# Shaping a nanobody against a Rieske domain protein

The target is a Rieske domain-containing protein from Alphaproteobacteria. The site lies mostly on strands near its N-terminus, together with a helical residue and neighboring loops, and it offers both nonpolar side chains and exposed backbone.

Target sequence: MNTDAASYIPLLPLADMPDGSVLAVEAAGRSIMLCHFEGRIHALDNMCSHAQEPLACGRMRLGWIACPAHGARFDLETGEALTGPASDPIATYAVRVVDGMIEVAI

Starting nanobody (VHH): QVQLVESGGGMVQPGGSLRLSCAASGFTFSDNLMSWVRRAPGKGPEWVSTIFPDGGRTSYADSVKGRFTISRDNAKNTLYLQMNSLKPEDTALYYCATYIRTGGILTIHWGQGTQVTVSS

A model of the two together, with the target as the first chain:
């Protein structure tokens, strides 16, 4: 859980992350997944809560992303597990776009 | 392989100026955006400024707008931060950072930082 809005860090230009794309961000031993879906950027942990697999290579559809291991689906806005086999949510991160730059509160 | 080495920090009185430099190697400098990030004592990282690869687009945190100027020299693989009208609140360890994209992964690289201390 991250409540410090003053810690937003610019990561990359919005133009470099087309709608429908997913990007893993590796920083200081953390792996975060950025998802551009229907005009919004979402930031979540890049680890399935069930299989401990990276999610960034998974299939994103209809407001969720599916773990490539066993297909567990996570809501992009809330991180909630929508289907089994996962039951625990994954963390989400505050994200904003300022002056054409994607910024995330890490 | 990626190396970022900051320099130019020091002790300065309020109202003074410093120019920071960051020497970059191990990647194609001219293809990558560059940022300055600072860490004040007892605080988390604070973004300061970003400059795009072509050098024409820049952005600044509100706390430094009008006082700091980011620039880059792509021929010398060097990033700069000109800091004017320094305040005690600017005291921090200043890092340059870049973001390297390889395949579907963006990796953040930082230098070791250069200390800026603003006090009388």
């Amino acid at each position: 859980m991250n409540t410090d809005a003053a810690s937003y860090i610019p990561l990359l230009p919005l133009a470099d992350m087309p709608d429908g794309s997913v990007l893993a961000v590796e920083a200081a031993g953390r792996s975060i997944m950025l998802c551009h879906f229907e005009g919004r950027i979402h930031a979540l942990d890049n680890m399935c809560s069930h299989a401990q697999e990276p999610l960034a290579c998974g299939r994103m559809r209809l407001g969720w992303i599916a773990c490539p291991a066993h297909g567990a689906r996570f809501d992009l806005e809330t991180g909630e597990a929508l289907t089994g086999p996962a039951s625990d949510p994954i963390a989400t991160y505050a994200v904003r776009v300022v002056d054409g730059m994607i910024e995330v509160a890490i | 392989q990626v190396q970022l080495v900051e320099s130019g920090g020091g002790m300065v009185q309020p109202g003074g100026s410093l120019r920071l430099s960051c020497a970059a190697s191990g990647f194609t400098f001219s293809d990558n955006l560059m940022s300055w990030v600072r860490r004040a004592p007892g605080k988390g990282p604070e973004w300061v400024s970003t400059i795009f690869p072509d050098g024409g687009r820049t952005s600044y945190a509100d706390s430094v707008k009008g006082r700091f100027t980011i620039s880059r020299d792509n021929a010398k693989n060097t990033l700069y931060l000109q800091m004017n009208s320094l305040k005690p609140e600017d005291t921090a360890l200043y890092y340059c950072a870049t973001y390297i994209r390889t395949g579907g992964i963006l990796t953040i690289h930082w230098g070791q930082g250069t200390q800026v201390t603003v006090s009388s």

All structures and effects described here come from computation, not measurement. Residues are numbered sequentially along each chain, without an antibody numbering scheme. Each mutant is built from and compared with the reference, meaning the best design so far.

At the start, the binder's CDR3 runs alongside a target strand, where Gly104, Leu106 and Ile108 form backbone hydrogen bonds with target Ala24 or Glu26. Nearby, binder Tyr99 rests on target Leu11, and binder Arg101 reaches target Asp16. Outside CDR3, the binder's Leu33 and Phe52 cover target Met101, and its framework Trp47 lies against target Pro10.

## CDR3 and the surface around target Leu11

For this binder, changing tyrosine 99 to valine and threonine 107 to proline is predicted to hinder binding. In the reference, Tyr99 leans on target Leu11 and Thr107 grazes target Glu26. The mutant has no reliable modelled position, so its contacts are unknown. Valine may be too short, or proline may distort the paired CDR3 backbone.

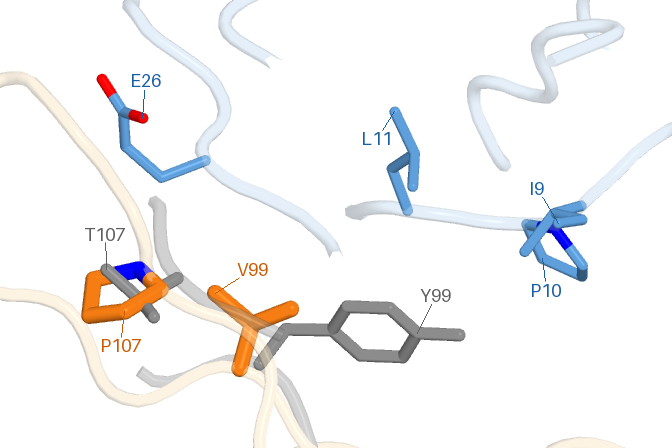
Tyrosine 99 to valine and threonine 107 to proline are overlaid on the earlier pose near target Pro10, Leu11 and Glu26, with old side chains gray, new ones orange and target residues blue. In every panel, a dashed line is a polar contact in that particular model; the description keeps to bonds found in a majority of the models.

Changing arginine 101 to lysine and leucine 106 to lysine is expected to leave the binder holding the target less tightly. Binder Arg101 hydrogen-bonds to the backbone of target Asp16 and touches target Leu23, while Leu106 sits among target Leu11, Leu12, Leu23 and Val25. The new arrangement is uncertain, but a charge in that nonpolar patch is plausibly costly.

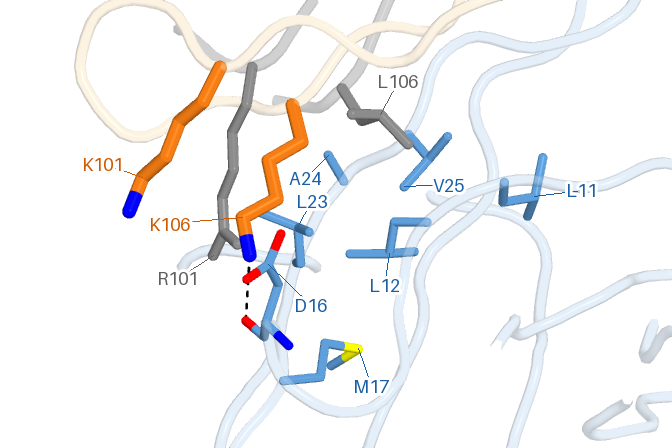
Leucine 106 to lysine and arginine 101 to lysine appear with target Leu11, Asp16, Leu23 and Val25.

Predicted binding after changing tyrosine 99 to histidine is stronger, and this mutant becomes the reference. His99 keeps the packing against target Leu11 and adds hydrogen bonds to the backbone of target Pro10 and Leu11. Binder Thr107 also settles against target Glu26. A compact ring with polar nitrogens seems to suit a spot where exposed backbone adjoins a nonpolar side chain.

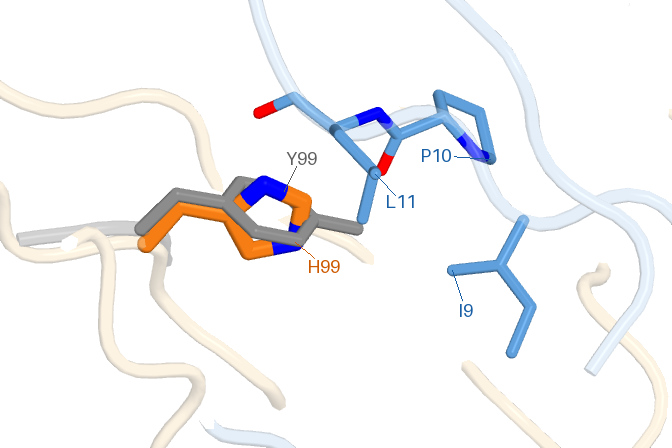
Tyrosine 99 to histidine is shown beside target Ile9, Pro10 and Leu11.

## CDR1 and CDR2 near target Asp99 and Met101

The mutant with arginine 57 to tyrosine and histidine 99 to phenylalanine has lower computed affinity than the reference. Arg57, in CDR2, touches target Asp99 and hydrogen-bonds to its backbone. Tyrosine may not reproduce this, and phenylalanine lacks histidine's hydrogen-bonding atoms. With no dependable model of the complex, either edit could be responsible.

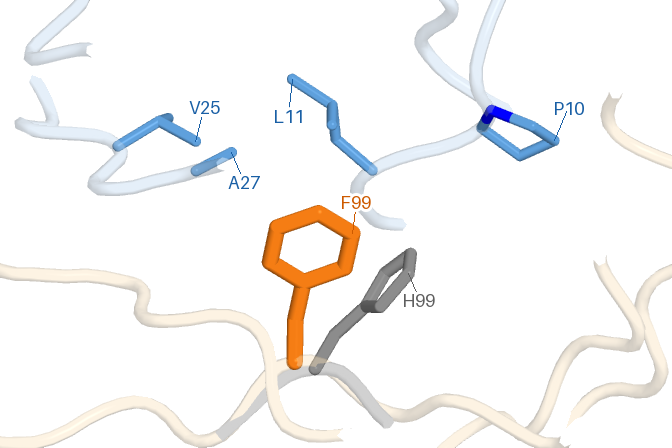
Histidine 99 to phenylalanine is shown with target Pro10, Leu11, Val25 and Ala27.

Changing leucine 33 to arginine and phenylalanine 52 to isoleucine greatly hinders predicted binding. The original residues, in CDR1 and CDR2 respectively, both lie against target Met101. The mutant cannot be placed with confidence, but a charge at 33 and a shorter, branched side chain at 52 may cover that methionine poorly.

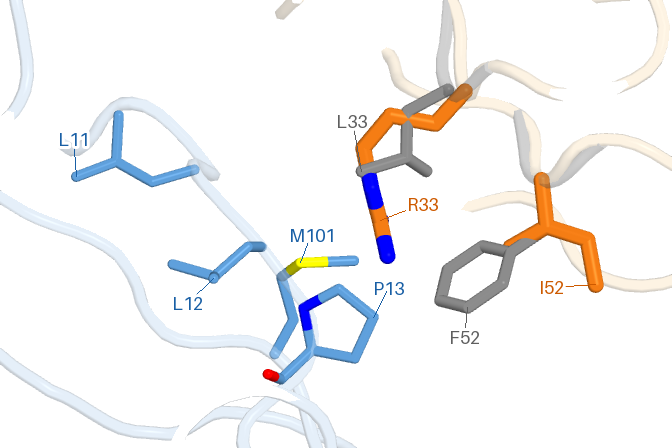
Leucine 33 to arginine and phenylalanine 52 to isoleucine are overlaid on the earlier pose near target Pro13 and Met101.

## CDR3 along the target strand

Changing leucine 106 to phenylalanine is expected to leave the binder attached far less tightly. Leu106 fits against target Leu11, Leu23 and Val25 while its backbone pairs with target Ala24 and Glu26. No trustworthy pose emerges, but this lone edit suggests that being nonpolar is not enough: a broad ring may push the paired backbones apart.

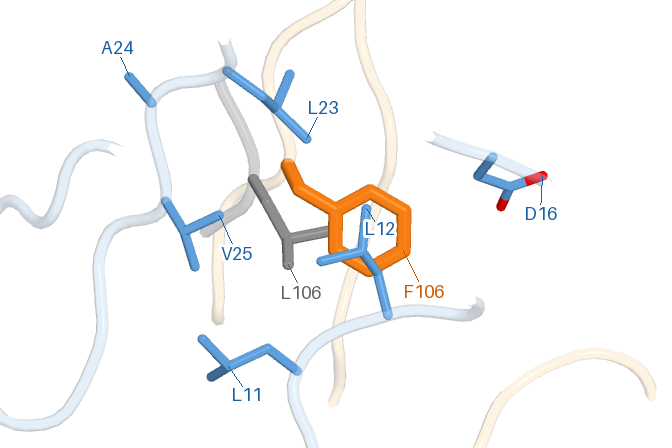
Leucine 106 to phenylalanine is shown among target Leu11, Leu12, Leu23 and Val25.

Modelled binding is weaker after changing isoleucine 105 to threonine, threonine 107 to serine and isoleucine 108 to valine. Ile105 and Thr107 touch target Glu26, while Ile108 pairs with its backbone and rests on target Ala27. Every replacement is smaller, so thinner packing is a reasonable guess, though the new contacts are unresolved.

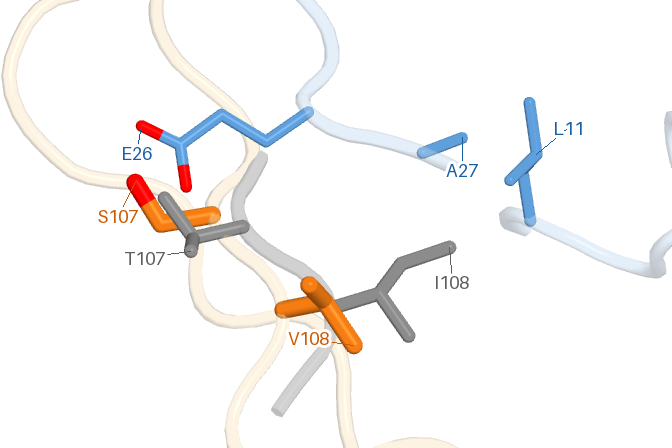
Isoleucine 108 to valine and threonine 107 to serine appear with target Leu11, Glu26 and Ala27.

The arginine 101 to tryptophan mutant has much lower predicted affinity than the reference. Arginine's flexible stem lies on target Leu23, and its tip reaches the backbone of target Asp16. A rigid indole probably cannot do both jobs, although there is no reliable structure to confirm this.

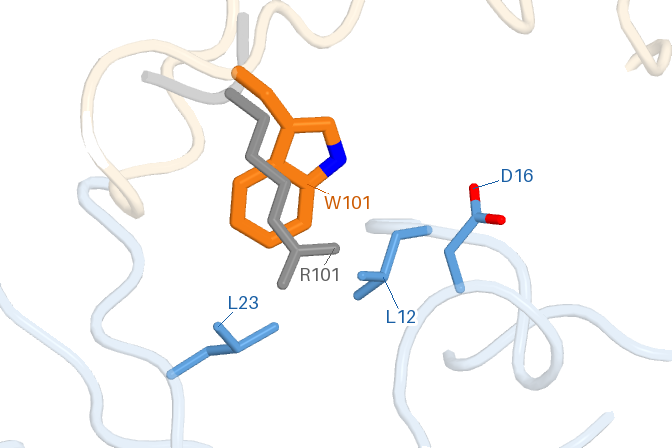
Arginine 101 to tryptophan is shown near target Leu12, Asp16 and Leu23.

Changing isoleucine 105 to glutamate and isoleucine 108 to aspartate is predicted to hinder binding severely. The isoleucines lie against target Glu26 and Ala27 respectively, and where their replacements sit is unclear. Lost packing or repulsion from target Glu26 could contribute, but a paired edit cannot show that either position rejects every acidic residue.

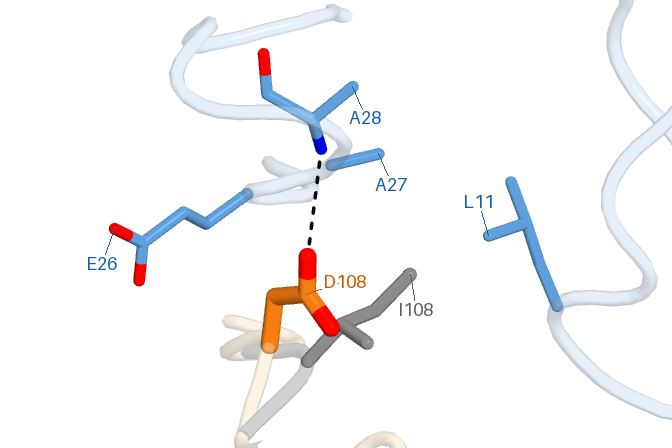
Isoleucine 108 to aspartate is shown beside target Glu26, Ala27 and Ala28.

Changing isoleucine 105 to leucine is expected to leave the binder holding on about as tightly. Leu105 keeps the contact with target Glu26 and also touches target Ala24, so an added contact need not bring a gain. The reference retains Ile105.

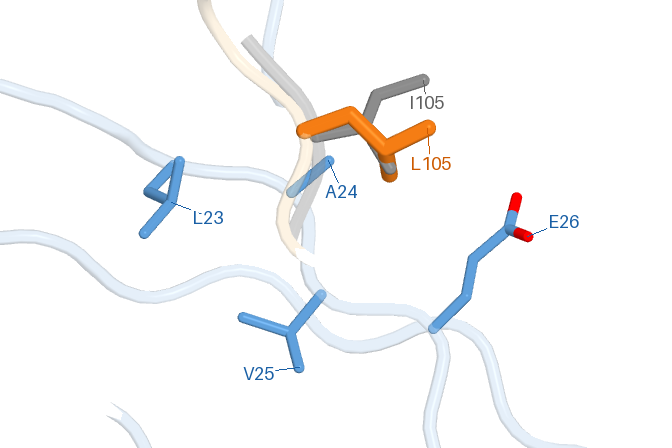
Isoleucine 105 to leucine is shown along target Leu23, Ala24, Val25 and Glu26.

## The patch over target Met101

Computed binding after changing leucine 33 to methionine and phenylalanine 52 to arginine is stronger, and both edits enter the reference. Each new residue still touches target Met101, and Arg52 also reaches target Pro13. Elsewhere, binder Thr50 meets target Pro10, while Arg57 loses its packing against target Asp99. Long, flexible side chains may follow this surface better, though neither edit can be credited alone.

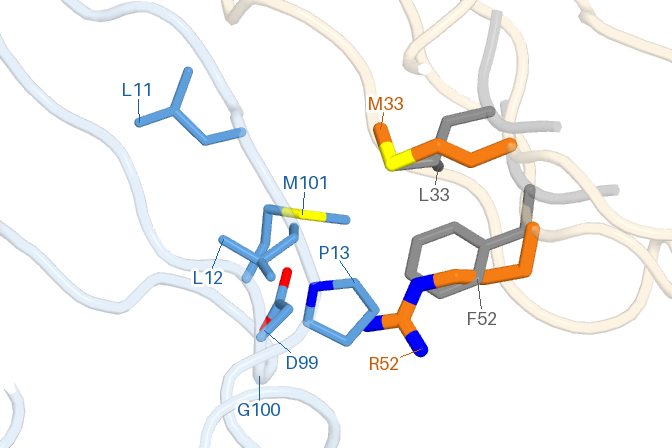
Leucine 33 to methionine and phenylalanine 52 to arginine appear with target Pro13, Asp99 and Met101.

## The nonpolar patch beneath binder Leu106

The mutant with arginine 101 to leucine and leucine 106 to tyrosine has far lower predicted affinity than the reference. Its pose is uncertain, leaving chemistry as the guide. Leucine cannot supply arginine's hydrogen bond to target Asp16, and tyrosine brings bulk and a hydroxyl to the patch formed by target Leu11, Leu23 and Val25.

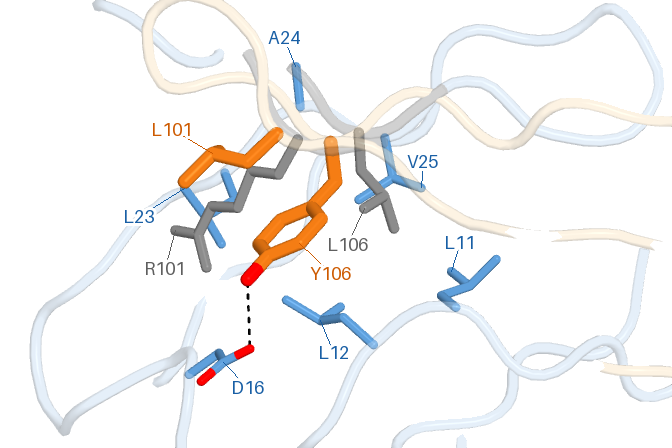
Leucine 106 to tyrosine and arginine 101 to leucine appear with target Leu11, Asp16, Leu23 and Val25.

Changing leucine 106 to tyrosine and threonine 107 to tyrosine sharply hinders modelled binding. Large rings replace both the leucine on the nonpolar patch and the threonine against target Glu26, and no credible pose results. Binder Arg101 is intact here, which adds to the suspicion that position 106 takes aromatic residues poorly.

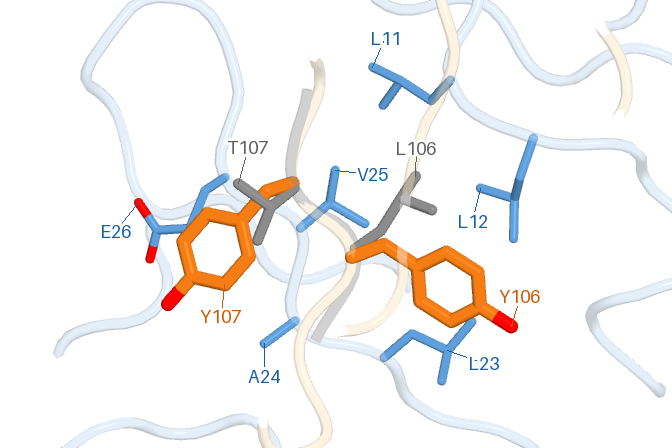
Leucine 106 to tyrosine and threonine 107 to tyrosine appear with target Leu11, Leu23, Val25 and Glu26.

Changing methionine 33 to valine, histidine 99 to leucine and leucine 106 to valine is expected to loosen binding greatly. The new contacts cannot be assigned. The valines may fall short of target Met101 and the patch around target Val25, while leucine cannot make histidine's side-chain hydrogen bonds to the target backbone.

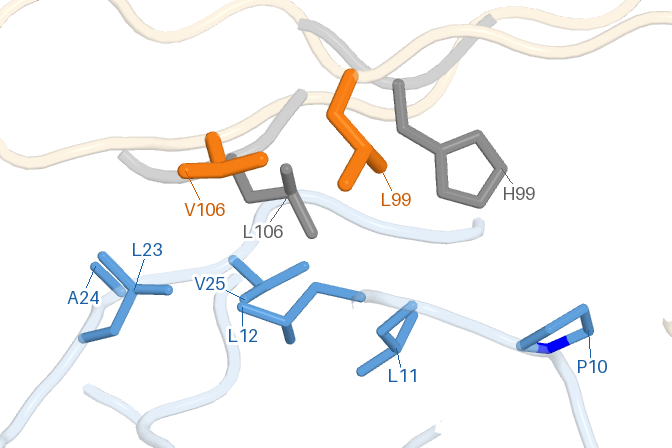
Leucine 106 to valine and histidine 99 to leucine appear with target Pro10, Leu11, Leu23 and Val25.

## Around target Pro10 and Leu11

Predicted binding after changing threonine 50 to valine is stronger, and the edit is carried forward. This CDR2 position touches target Pro10 both before and after. Valine has nearly threonine's shape, with a methyl in place of the hydroxyl, so the likely benefit is a better chemical match to proline's nonpolar ring.

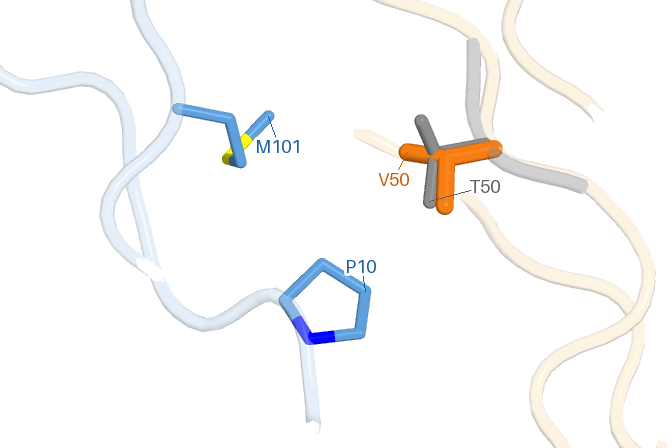
Threonine 50 to valine is shown with target Pro10 and Met101.

The histidine 99 to methionine mutant has lower computed affinity than the reference. Methionine still lies against target Leu11 but gives up the hydrogen bond to its backbone. Binder Met33 gains contact with target Pro10, and Arg52 loses contact with target Pro13. Packing alone apparently does not replace what histidine offers.

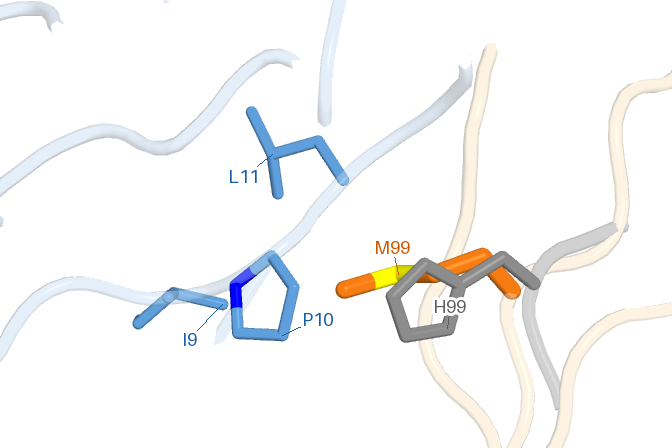
Histidine 99 to methionine is shown beside target Ile9, Pro10 and Leu11.

## The strand and loop from target Ala24 to Gly29

Changing arginine 57 to lysine, glycine 104 to lysine and isoleucine 108 to glutamate is predicted to help binding, and the mutant becomes the reference. Lys57 only brushes target Asp99, losing arginine's hydrogen bond, and Lys104 keeps glycine's backbone pairing with target Ala24. Where Ile108 now merely touches target Ala27, Glu108 lies against target Glu26 and Ala27, bonds through its backbone to the former, and reaches the backbone of target Ala28 and Gly29 with its side chain.

The wider interface shifts too. Binder Met33 meets target Pro10, and Trp47 touches target Ala28 and bonds through its backbone to target Ser7. Binder His99 loses its hydrogen bond to target Leu11, while Arg52 and Leu106 part from target Pro13 and Leu23 respectively. A carboxylate accepting hydrogen bonds from the loop is an appealing explanation, but no mutant isolates it.

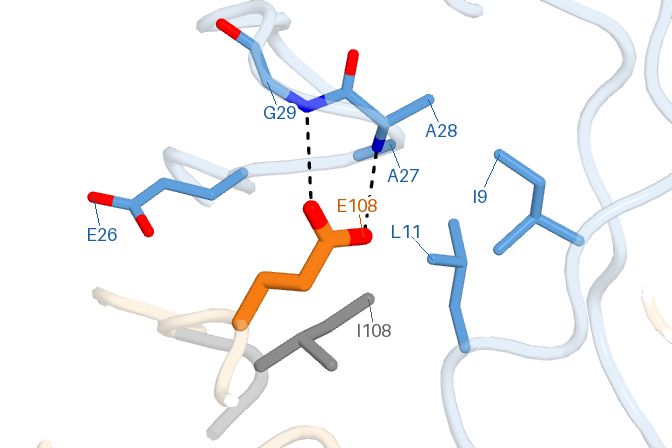
Isoleucine 108 to glutamate is shown with target Glu26, Ala27, Ala28 and Gly29.

Changing leucine 106 to methionine and glutamate 108 to threonine is expected to leave the binder less tightly bound. Met106 preserves leucine's contacts and adds target Leu23. Thr108 pairs with the backbone of target Glu26 but no longer reaches the loop. Binder Trp47 loses target Ser7 and Ala28, and His99 loses a hydrogen bond that the reference makes to the backbone of target Glu26. These losses point toward position 108, without clearing methionine.

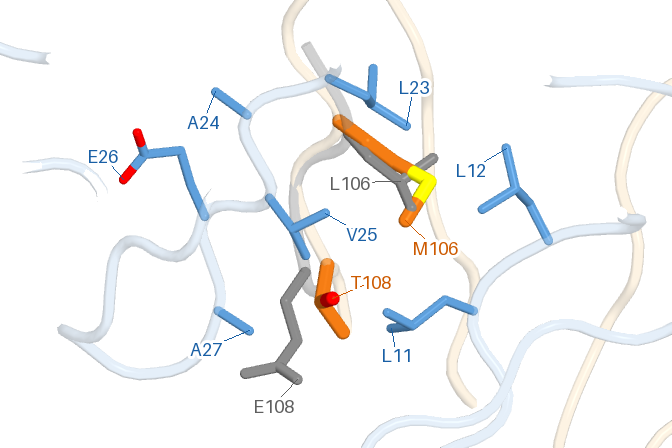
Leucine 106 to methionine and glutamate 108 to threonine appear with target Leu11, Leu23, Glu26 and Ala27.

## The interface as a whole

The best design differs from the start by Met33, Val50, Arg52, Lys57, His99, Lys104 and Glu108. It is predicted to bind far better, and its interface is modelled with confidence.

Its sequence: QVQLVESGGGMVQPGGSLRLSCAASGFTFSDNMMSWVRRAPGKGPEWVSVIRPDGGKTSYADSVKGRFTISRDNAKNTLYLQMNSLKPEDTALYYCATHIRTGKILTEHWGQGTQVTVSS

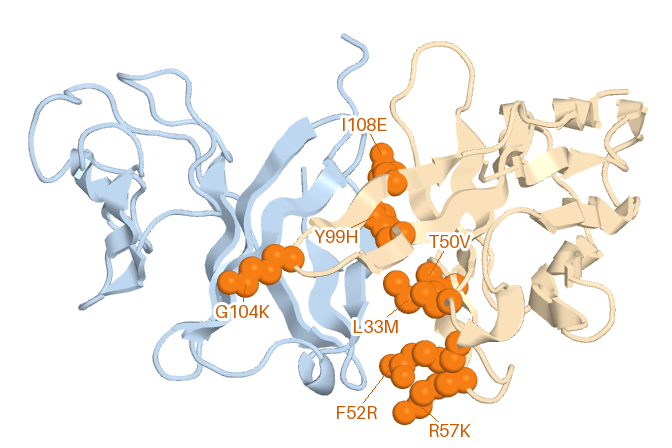
The whole complex shows the target in pale blue, the binder in pale orange, and side chains that differ from the start as orange spheres.

The predictions favor a CDR3 whose backbone pairs with target Ala24 and Glu26, with Leu106 seated against target Leu11, Leu12 and Val25. Around that core they favor polar side chains that reach target backbone: binder Arg101 to Asp16, Glu108 to Ala28 and Gly29, and His99 to Glu26. The histidine's hydrogen-bond partner varies between designs, but its packing against target Leu11 persists.

Outside CDR3, they favor nonpolar cover for target Pro10 from Trp47, Val50 and Met33. Flexible Met33 and Arg52 lie over target Met101, with Arg52 also bonding to the backbone of target Asp99. The lysines at binder positions 57 and 104 have no separately demonstrated benefit, and position 105 accepts leucine or isoleucine.

The clearest predicted liabilities in the binder are aromatic rings at 106, tryptophan at 101 and purely nonpolar replacements for His99. Combined edits also caution, less firmly, against a charge at 33 or 106 and against short side chains at 108.